# Designing a minibinder for an archaeal UPF0033 protein

Let's begin with the surface we are covering. Our target is a UPF0033 domain-containing protein from Archaea, and the site spans two helical stretches and a neighboring loop. A proline and an isoleucine offer nonpolar surface at one end, a histidine sits beside them, and a shallow hydrophobic patch lies among arginines and acidic side chains.

Here is the target: MGGVELRTRIVRSPRRRIQPCSHVGIDVVDIRIDLTGHLCPIPVHETRRAMEAHSPGAVIEIFSDDPESLHDIPALCERRKAECKHELLENGIILFRIVIPHD

And here is our starting binder, 93 residues long: SERRLIRRYKRRFVRLFRKFLGDDLSDEEIEDIFDDLVDFMSEKSAEELFDMAAALVLYYVSDAEKDKYKEKLKENRDKFIDFFEEFRREYLQ

This is the structural model for those sequences.
Amino acid sequence: MGGVELRTRIVRSPRRRIQPCSHVGIDVVDIRIDLTGHLCPIPVHETRRAMEAHSPGAVIEIFSDDPESLHDIPALCERRKAECKHELLENGIILFRIVIPHD
Amino acid sequence: SERRLIRRYKRRFVRLFRKFLGDDLSDEEIEDIFDDLVDFMSEKSAEELFDMAAALVLYYVSDAEKDKYKEKLKENRDKFIDFFEEFRREYLQ
């Protein structure tokens, strides 16, 4: 297992509000994408692109403040068989954590 | 097969896009728009798919070109909706 790769693509991340839990396994995030300020369908569009650009097992974090993302991103992940969890953060920001499936 | 069907319509979408909207987006950007539409084919109507595609086009074009593209999208709305109706019909059978 390599170290956490911090060469993630971060565009205006609200990281100051993130308190990740690291008690279960290793909290490895391969990419964080700040999509706040964008409305449907941009958050799900960029999420799909990110999922397709990463290898199985990769962990992707998406930040969105569009309420439609609460439907669109989990639905995308279900169709792609990717694990998806979300947390509601301050100021209407939603954090999605997605794991790219292995086969 | 489904994969072959998607590939055929993706190629047609790029051609339709260039014919009526122009050449400001790369083939990759146009194909990325189409890939989102495939993911929502069973959930959205042809009109909703057009609205989705239009929003993505405006996302990709520069601010200086947005008004031009809004006009082109409005003028060609029915052509794209007809395309999505045809694709949806084949995809969902």

All our structures are computed, and every effect on binding is a computational prediction from them, not a measurement.

The binder's second helix lays Asp32, Asp35 and Asp36 against target Arg48, and Asp39 near target Arg79 and Arg80. Further along, binder Phe40 rests on target Val44, Asp72 and Arg79. The third helix covers target Pro41, Ile42, His45 and Glu46. Mutations are always in the binder, and each design is built on and compared with the current lead, the best sequence so far.

## The two contacting helices

Our first design combines Ile33Val, Asp35Glu, Asp39Thr and Tyr59Gln, and it is expected to be a much weaker binder. The model cannot place it reliably, so we have only the old contacts to go on. Binder Asp39 pairs with target Arg80, while Tyr59 lies on target Ile42 and hydrogen-bonds to Glu46. Losing the charge or the ring could plausibly hurt.

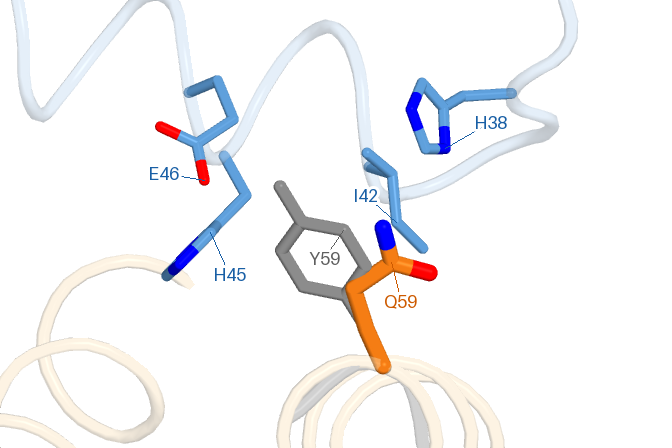
Tyr59Gln is overlaid on the earlier pose, with the old side chain gray, the new one orange, and target His38, Ile42, His45 and Glu46 blue. In every panel, a dashed line is a polar contact in that particular model; a bond that most other predictions lack is treated as absent in the text.

Next come Asp32Gly, Asp36Ile, Phe40Arg and Leu56Ile, which the calculation strongly disfavors. Again, no dependable complex emerges. The acids that pair with target Arg48 from positions 32 and 36 are gone, and a positive charge replaces the ring beside target Arg79, so poor charge matching is a reasonable suspicion.

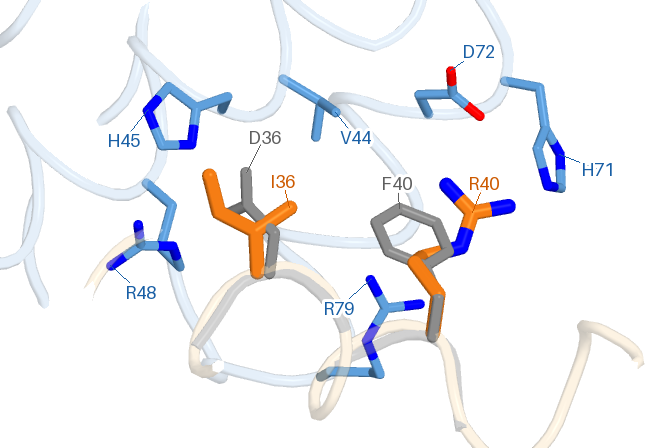
Phe40Arg and Asp36Ile are overlaid on the earlier pose near target Val44, His45, Arg48 and Arg79.

With Glu43His, Met52Arg, Leu56Phe and Tyr59Trp, the design is far less likely to bind, by the model, and its position is uncertain. In the current lead, Met52, Leu56 and Tyr59 fit around target Pro41 and Ile42. Bulkier or charged replacements may not suit that nonpolar edge.

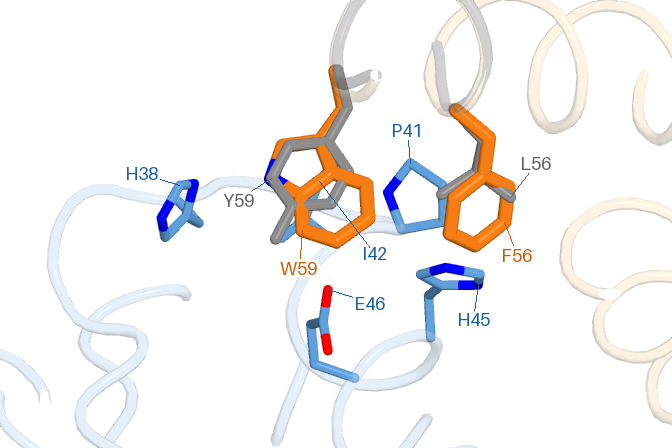
Tyr59Trp and Leu56Phe are superimposed on the earlier pose beside target Pro41, Ile42, His45 and Glu46.

The pair Glu43Arg and Met52Leu is predicted to diminish binding sharply. Locally it looks attractive: Arg43 forms a salt bridge with target Asp72, where glutamate faced a like charge, and Leu52 still touches target Pro41. But the binder shifts, and the bridges from position 43 to target Arg79 and from binder Asp35 to target Arg48 disappear. Those losses may outweigh the gain.

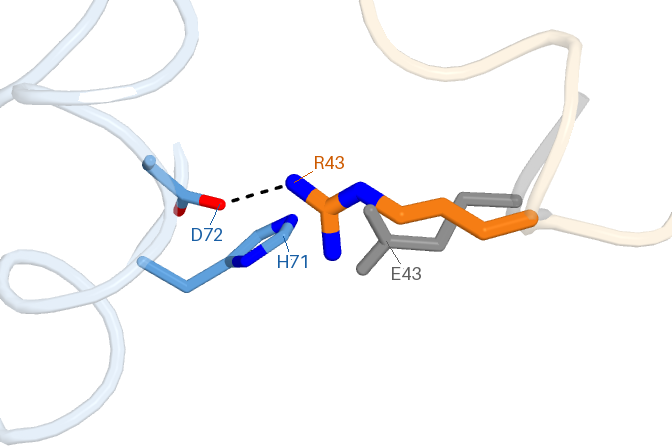
Glu43Arg is shown in the new pose with target His71 and Asp72.

Now take Lys44Tyr alone, in the loop after the second helix. It is predicted to be strongly deleterious. The lysine has no lasting partner, and the tyrosine only grazes target Cys40 and Asp72. The contacts don't explain so large a penalty.

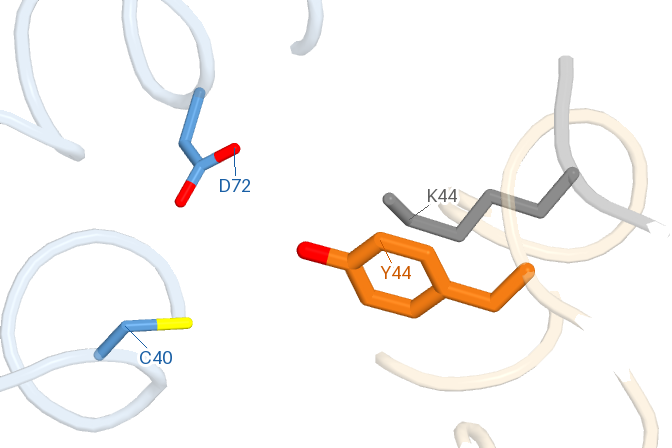
Lys44Tyr appears beside target Cys40 and Asp72.

## Around the target's His45, Arg48 and Arg49

Asp32Glu, on the second helix, is predicted to boost binding. Glutamate keeps the salt bridges to target Arg48 and Arg49 and the backbone hydrogen bond with Arg48. Its extra methylene may allow a more comfortable reach, although the partners are unchanged. This design becomes the current lead.

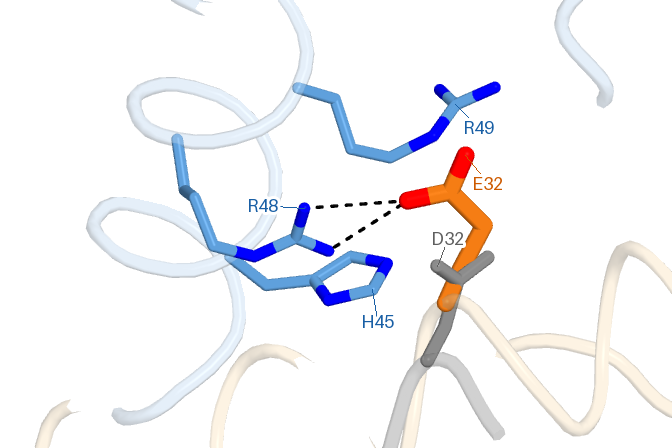
Asp32Glu is shown with target His45, Arg48 and Arg49.

Adding Leu25Tyr and Asp36Arg gives what is expected to be a far weaker binder, with no trustworthy placement. Leu25 sits in a loop without a steady target contact, whereas Asp36 hydrogen-bonds to target His45 and pairs with Arg48. An arginine there could repel its former partner, though we cannot exclude an effect of the loop mutation.

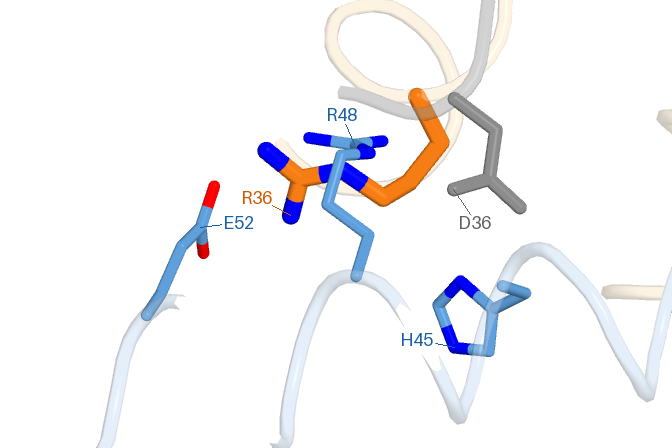
Asp36Arg is drawn near target His45, Arg48 and Glu52.

The next design carries Asp36Thr, Glu43Val, Lys44Tyr and Asp82Arg, and the calculation strongly favors it. Thr36 gives up a salt bridge but hydrogen-bonds to target His45 and Arg48. Val43 removes a negative charge near target Asp72, which now forms a hydrogen bond with binder Tyr44. Arg82 has no regular partner on the target. The binder also moves, bringing its Glu2 to target Arg79 and its Phe40 onto target Leu76.

Notice that Lys44Tyr was disfavored alone, so its effect may depend on its neighbors. We cannot credit any single mutation, and all four pass into the current lead.

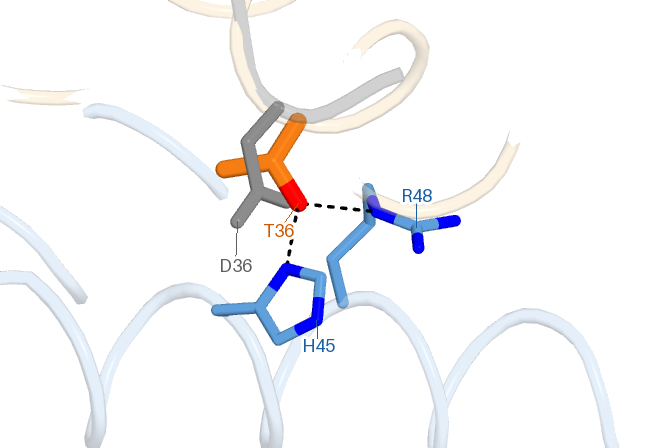
Asp36Thr is shown beside target His45 and Arg48.

Glu32Ser is predicted to be neutral. Serine loses the salt bridges to target Arg48 and Arg49 but offers a hydrogen bond to Arg48, which may compensate. Apparently the charge at this position is dispensable here. The current lead keeps its glutamate.

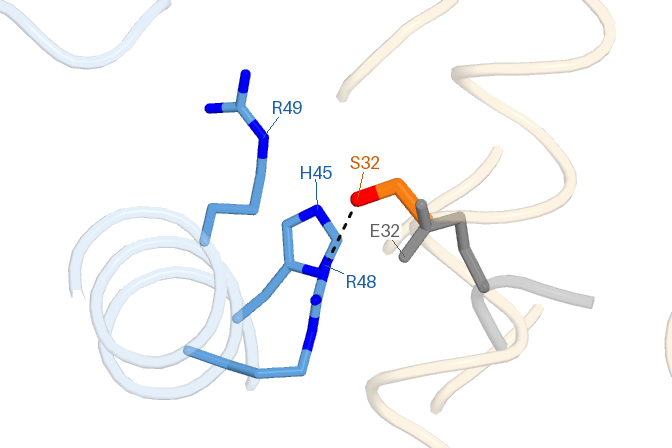
Glu32Ser appears with target His45, Arg48 and Arg49.

Together, Glu32Gln and Tyr60Met are predicted to diminish binding greatly. Gln32 trades the salt bridges for a hydrogen bond to target Arg48, much as serine does. On the third helix, Tyr60 both leans on and hydrogen-bonds to target His45, which methionine scarcely reaches. Since serine is tolerated, suspicion falls on the lost tyrosine, though this design does not isolate it.

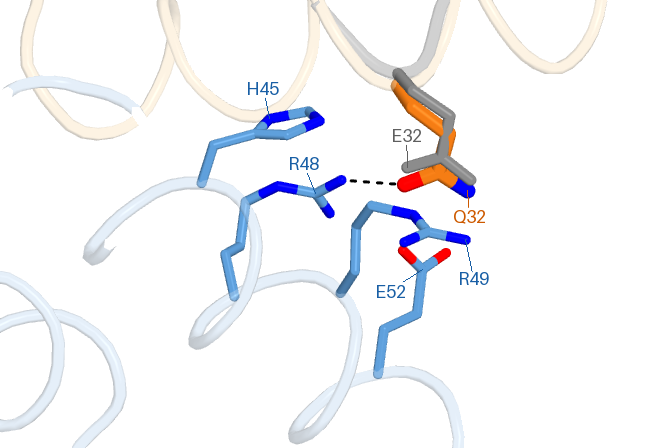
Glu32Gln is drawn with target His45, Arg48, Arg49 and Glu52.

## The hydrophobic patch and the proline edge

With Phe40Met and Tyr91Leu, we have what is expected to be a stronger binder. Met40 keeps the ring's contacts with target Val44, Asp72 and Leu76 and also reaches Ala75, perhaps because a flexible chain follows the surface more closely. Leu91, on the fourth helix, gives up a hydrogen bond to target Arg79, and that arginine now pairs with binder Asp39. Either mutation could contribute, and both join the current lead.

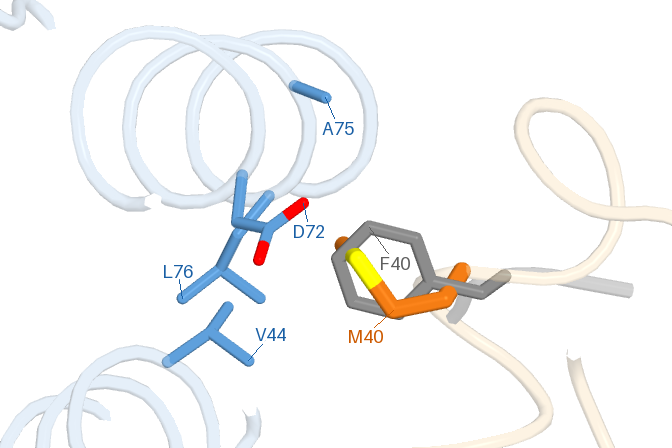
Phe40Met is shown against target Val44, Asp72, Ala75 and Leu76.

Glu2Leu with Leu56Ile is disfavored by the calculation. On the first helix, Leu2 cannot keep the salt bridge to target Arg79. Ile56 still touches target Pro41 and His45, but the pairings around target Arg48 rearrange, and binder Met40 leaves target Ala75. The cost could come from the missing charge or from the differently branched side chain.

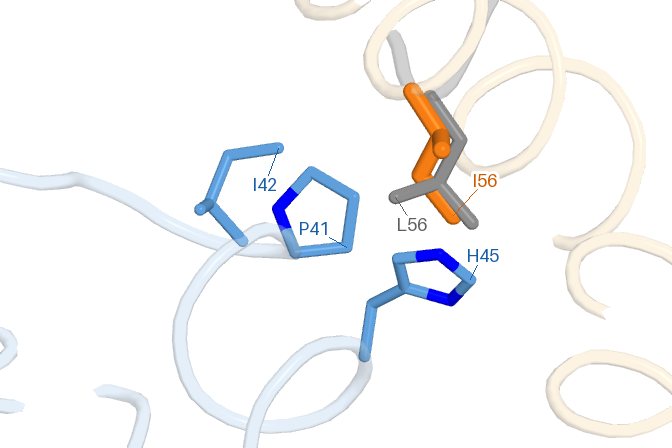
Leu56Ile is shown in the new pose with target Pro41, Ile42 and His45.

Met52His and Tyr60Asp make the design much less likely to bind, by the model. His52 stays on target Pro41, and Asp60 keeps a hydrogen bond to target His45 while gaining a bridge to Arg49. However, the aromatic packing on that histidine is gone, and binder Glu32 loses its bridge to target Arg48. A new ion pair seems insufficient to offset the more polar surface.

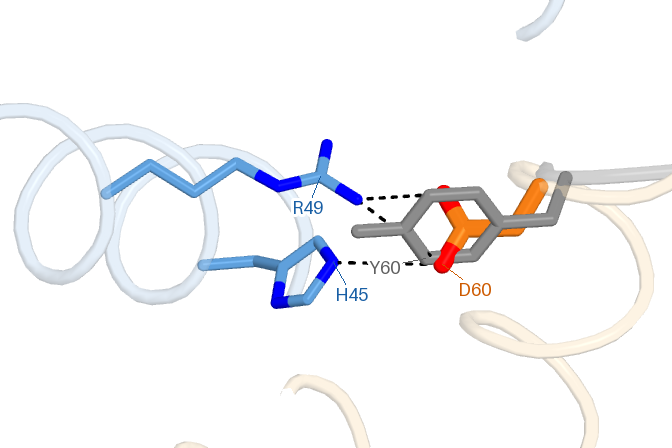
Tyr60Asp appears in the new pose beside target His45 and Arg49.

Now consider Met40Leu, Tyr44Lys, Asp67Glu and Arg82Lys, a set predicted to be neutral. Leu40 touches the same target residues as methionine. Lys44 replaces the tyrosine's packing and hydrogen bonds at target His71 and Asp72 with a salt bridge to Asp72, possibly a fair exchange. Positions 67 and 82 make no steady contact either way, and the current lead stands.

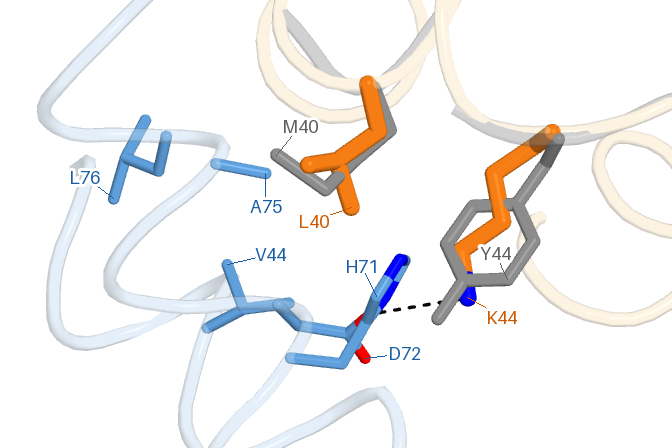
Met40Leu and Tyr44Lys are drawn in the new pose with target Val44, His71, Asp72, Ala75 and Leu76.

The combination of Thr36Phe, Val38Ala, Asp39Asn and Ala55Val is predicted to be highly deleterious. Phe36 adds packing on target Pro41 and Val44 but sacrifices the hydrogen bonds to His45 and Arg48. Asn39 hydrogen-bonds to target Arg80, where aspartate paired with both Arg79 and Arg80. Contacts at binder positions 38 and 55 change little, so the polar losses offer the likelier explanation.

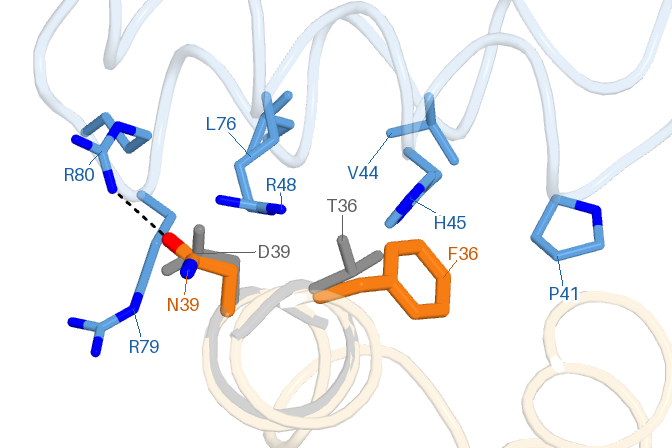
Asp39Asn and Thr36Phe appear in the new pose with target Pro41, His45, Arg48, Arg79 and Arg80.

## The third helix and the charged rim

Glu32Leu, Ile33Leu, Leu56His and Tyr59Phe are, as a group, heavily disfavored by the calculation. The binder shifts, and neither its His56 nor its Ala55 holds on to target Pro41. Phe59 stays on target Ile42 but lacks the hydroxyl that bonded to Glu46. Leu32 forfeits the salt bridges, and binder Tyr60 loses its hydrogen bond to target His45. The damage is probably shared.

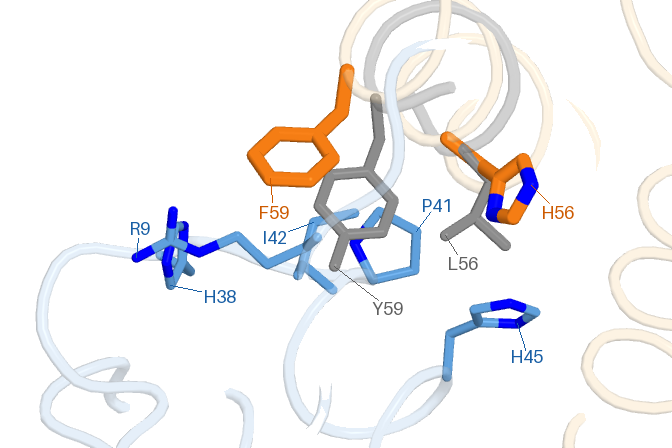
Tyr59Phe and Leu56His are shown in the new pose near target His38, Pro41, Ile42 and His45.

A design with Glu2Ser, Glu32Thr, Leu56Glu and Tyr59Asp is expected to be a much weaker binder. The model finds no convincing arrangement for it. Acids replace the side chains covering target Pro41 and Ile42, and burying charge there, close to target Glu46, is likely to be costly.

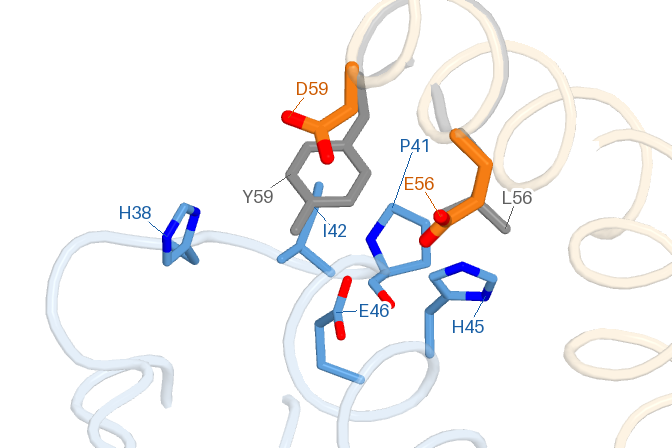
Tyr59Asp and Leu56Glu are overlaid on the earlier pose beside target Pro41, Ile42, His45 and Glu46.

Glu2Asp, Asp39Glu, Leu56Tyr and Tyr59Ile are predicted to diminish binding substantially. Glu39 preserves the bridges to target Arg79 and Arg80, but the shorter Asp2 loses its own. Tyr56 gains a hydrogen bond to target His45, while Ile59 drops the one to target Glu46. The binder moves, and its Tyr60 no longer rests on the histidine, suggesting a poorer fit along the third helix.

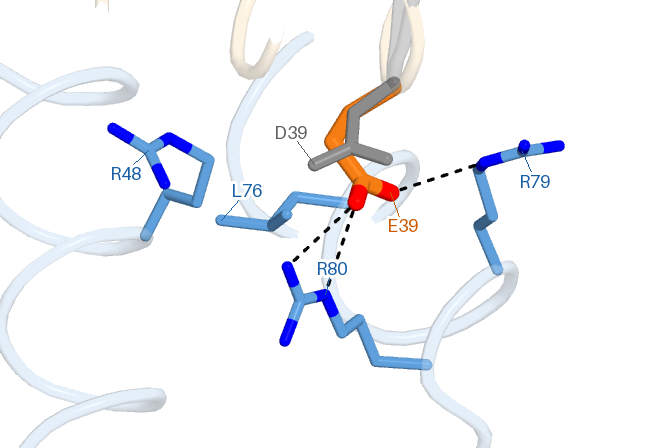
Asp39Glu is drawn in the new pose with target Arg48, Leu76, Arg79 and Arg80.

Glu32His leaves the design about as likely to bind, by the model. Histidine lies against target Arg49 without the glutamate's salt bridges, and binder Thr36 loses its hydrogen bond to target Arg48. As with serine, position 32 appears forgiving. The current lead is unchanged.

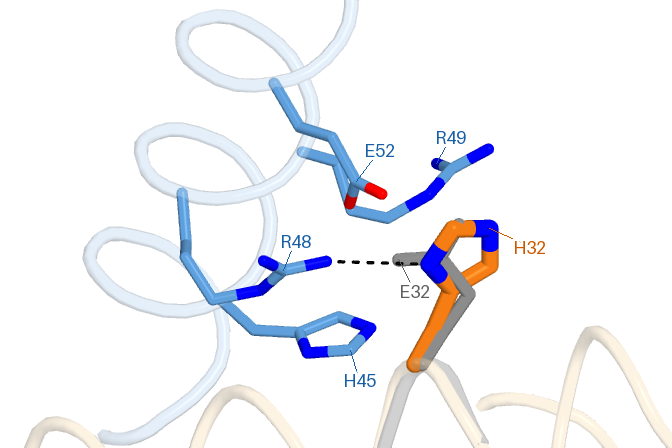
Glu32His appears in the new pose with target His45, Arg48, Arg49 and Glu52.

## The whole interface

Our best design therefore carries Asp32Glu, Asp36Thr, Phe40Met, Glu43Val, Lys44Tyr, Asp82Arg and Tyr91Leu. It is expected to be a much stronger binder than the starting design, and the model is confident of its interface.

Here is its sequence: SERRLIRRYKRRFVRLFRKFLGDDLSDEEIEEIFDTLVDMMSVYSAEELFDMAAALVLYYVSDAEKDKYKEKLKENRDKFIRFFEEFRRELLQ

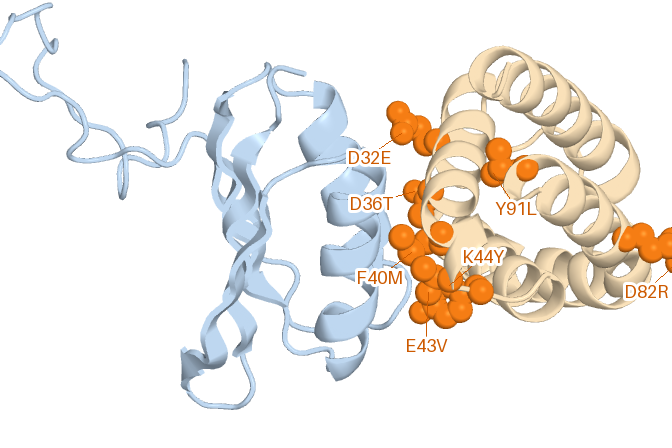
The final complex shows the target in pale blue and the binder in pale orange, with side chains that differ from the start as orange spheres.

So what does this target want? Along the binder's second helix, the predictions favor a small hydrogen-bonding residue at 36, such as threonine, facing target His45 and Arg48, and an acid at 39 facing target Arg79 and Arg80. At 40 they favor a hydrophobic chain, methionine or leucine, over target Val44, Ala75 and Leu76. Valine at 43 works alongside tyrosine or lysine at 44, either of which can engage target Asp72. On the rim, glutamate at binder position 2 reaches target Arg79. At 32, glutamate is preferred to aspartate, though serine and histidine do about as well as glutamate.

On the third helix, the predictions favor keeping Met52, Ala55 and Leu56 around target Pro41, with Tyr59 and Tyr60 supplying both rings and hydroxyls to target Ile42, His45 and Glu46. Every design that alters this face fares worse, although each carries several mutations, so the evidence is stronger for the face than for any one residue. The calculations argue against adding charge or bulk there, against large residues at 36, and against placing arginine at 36 or 40, opposite the target's own arginines.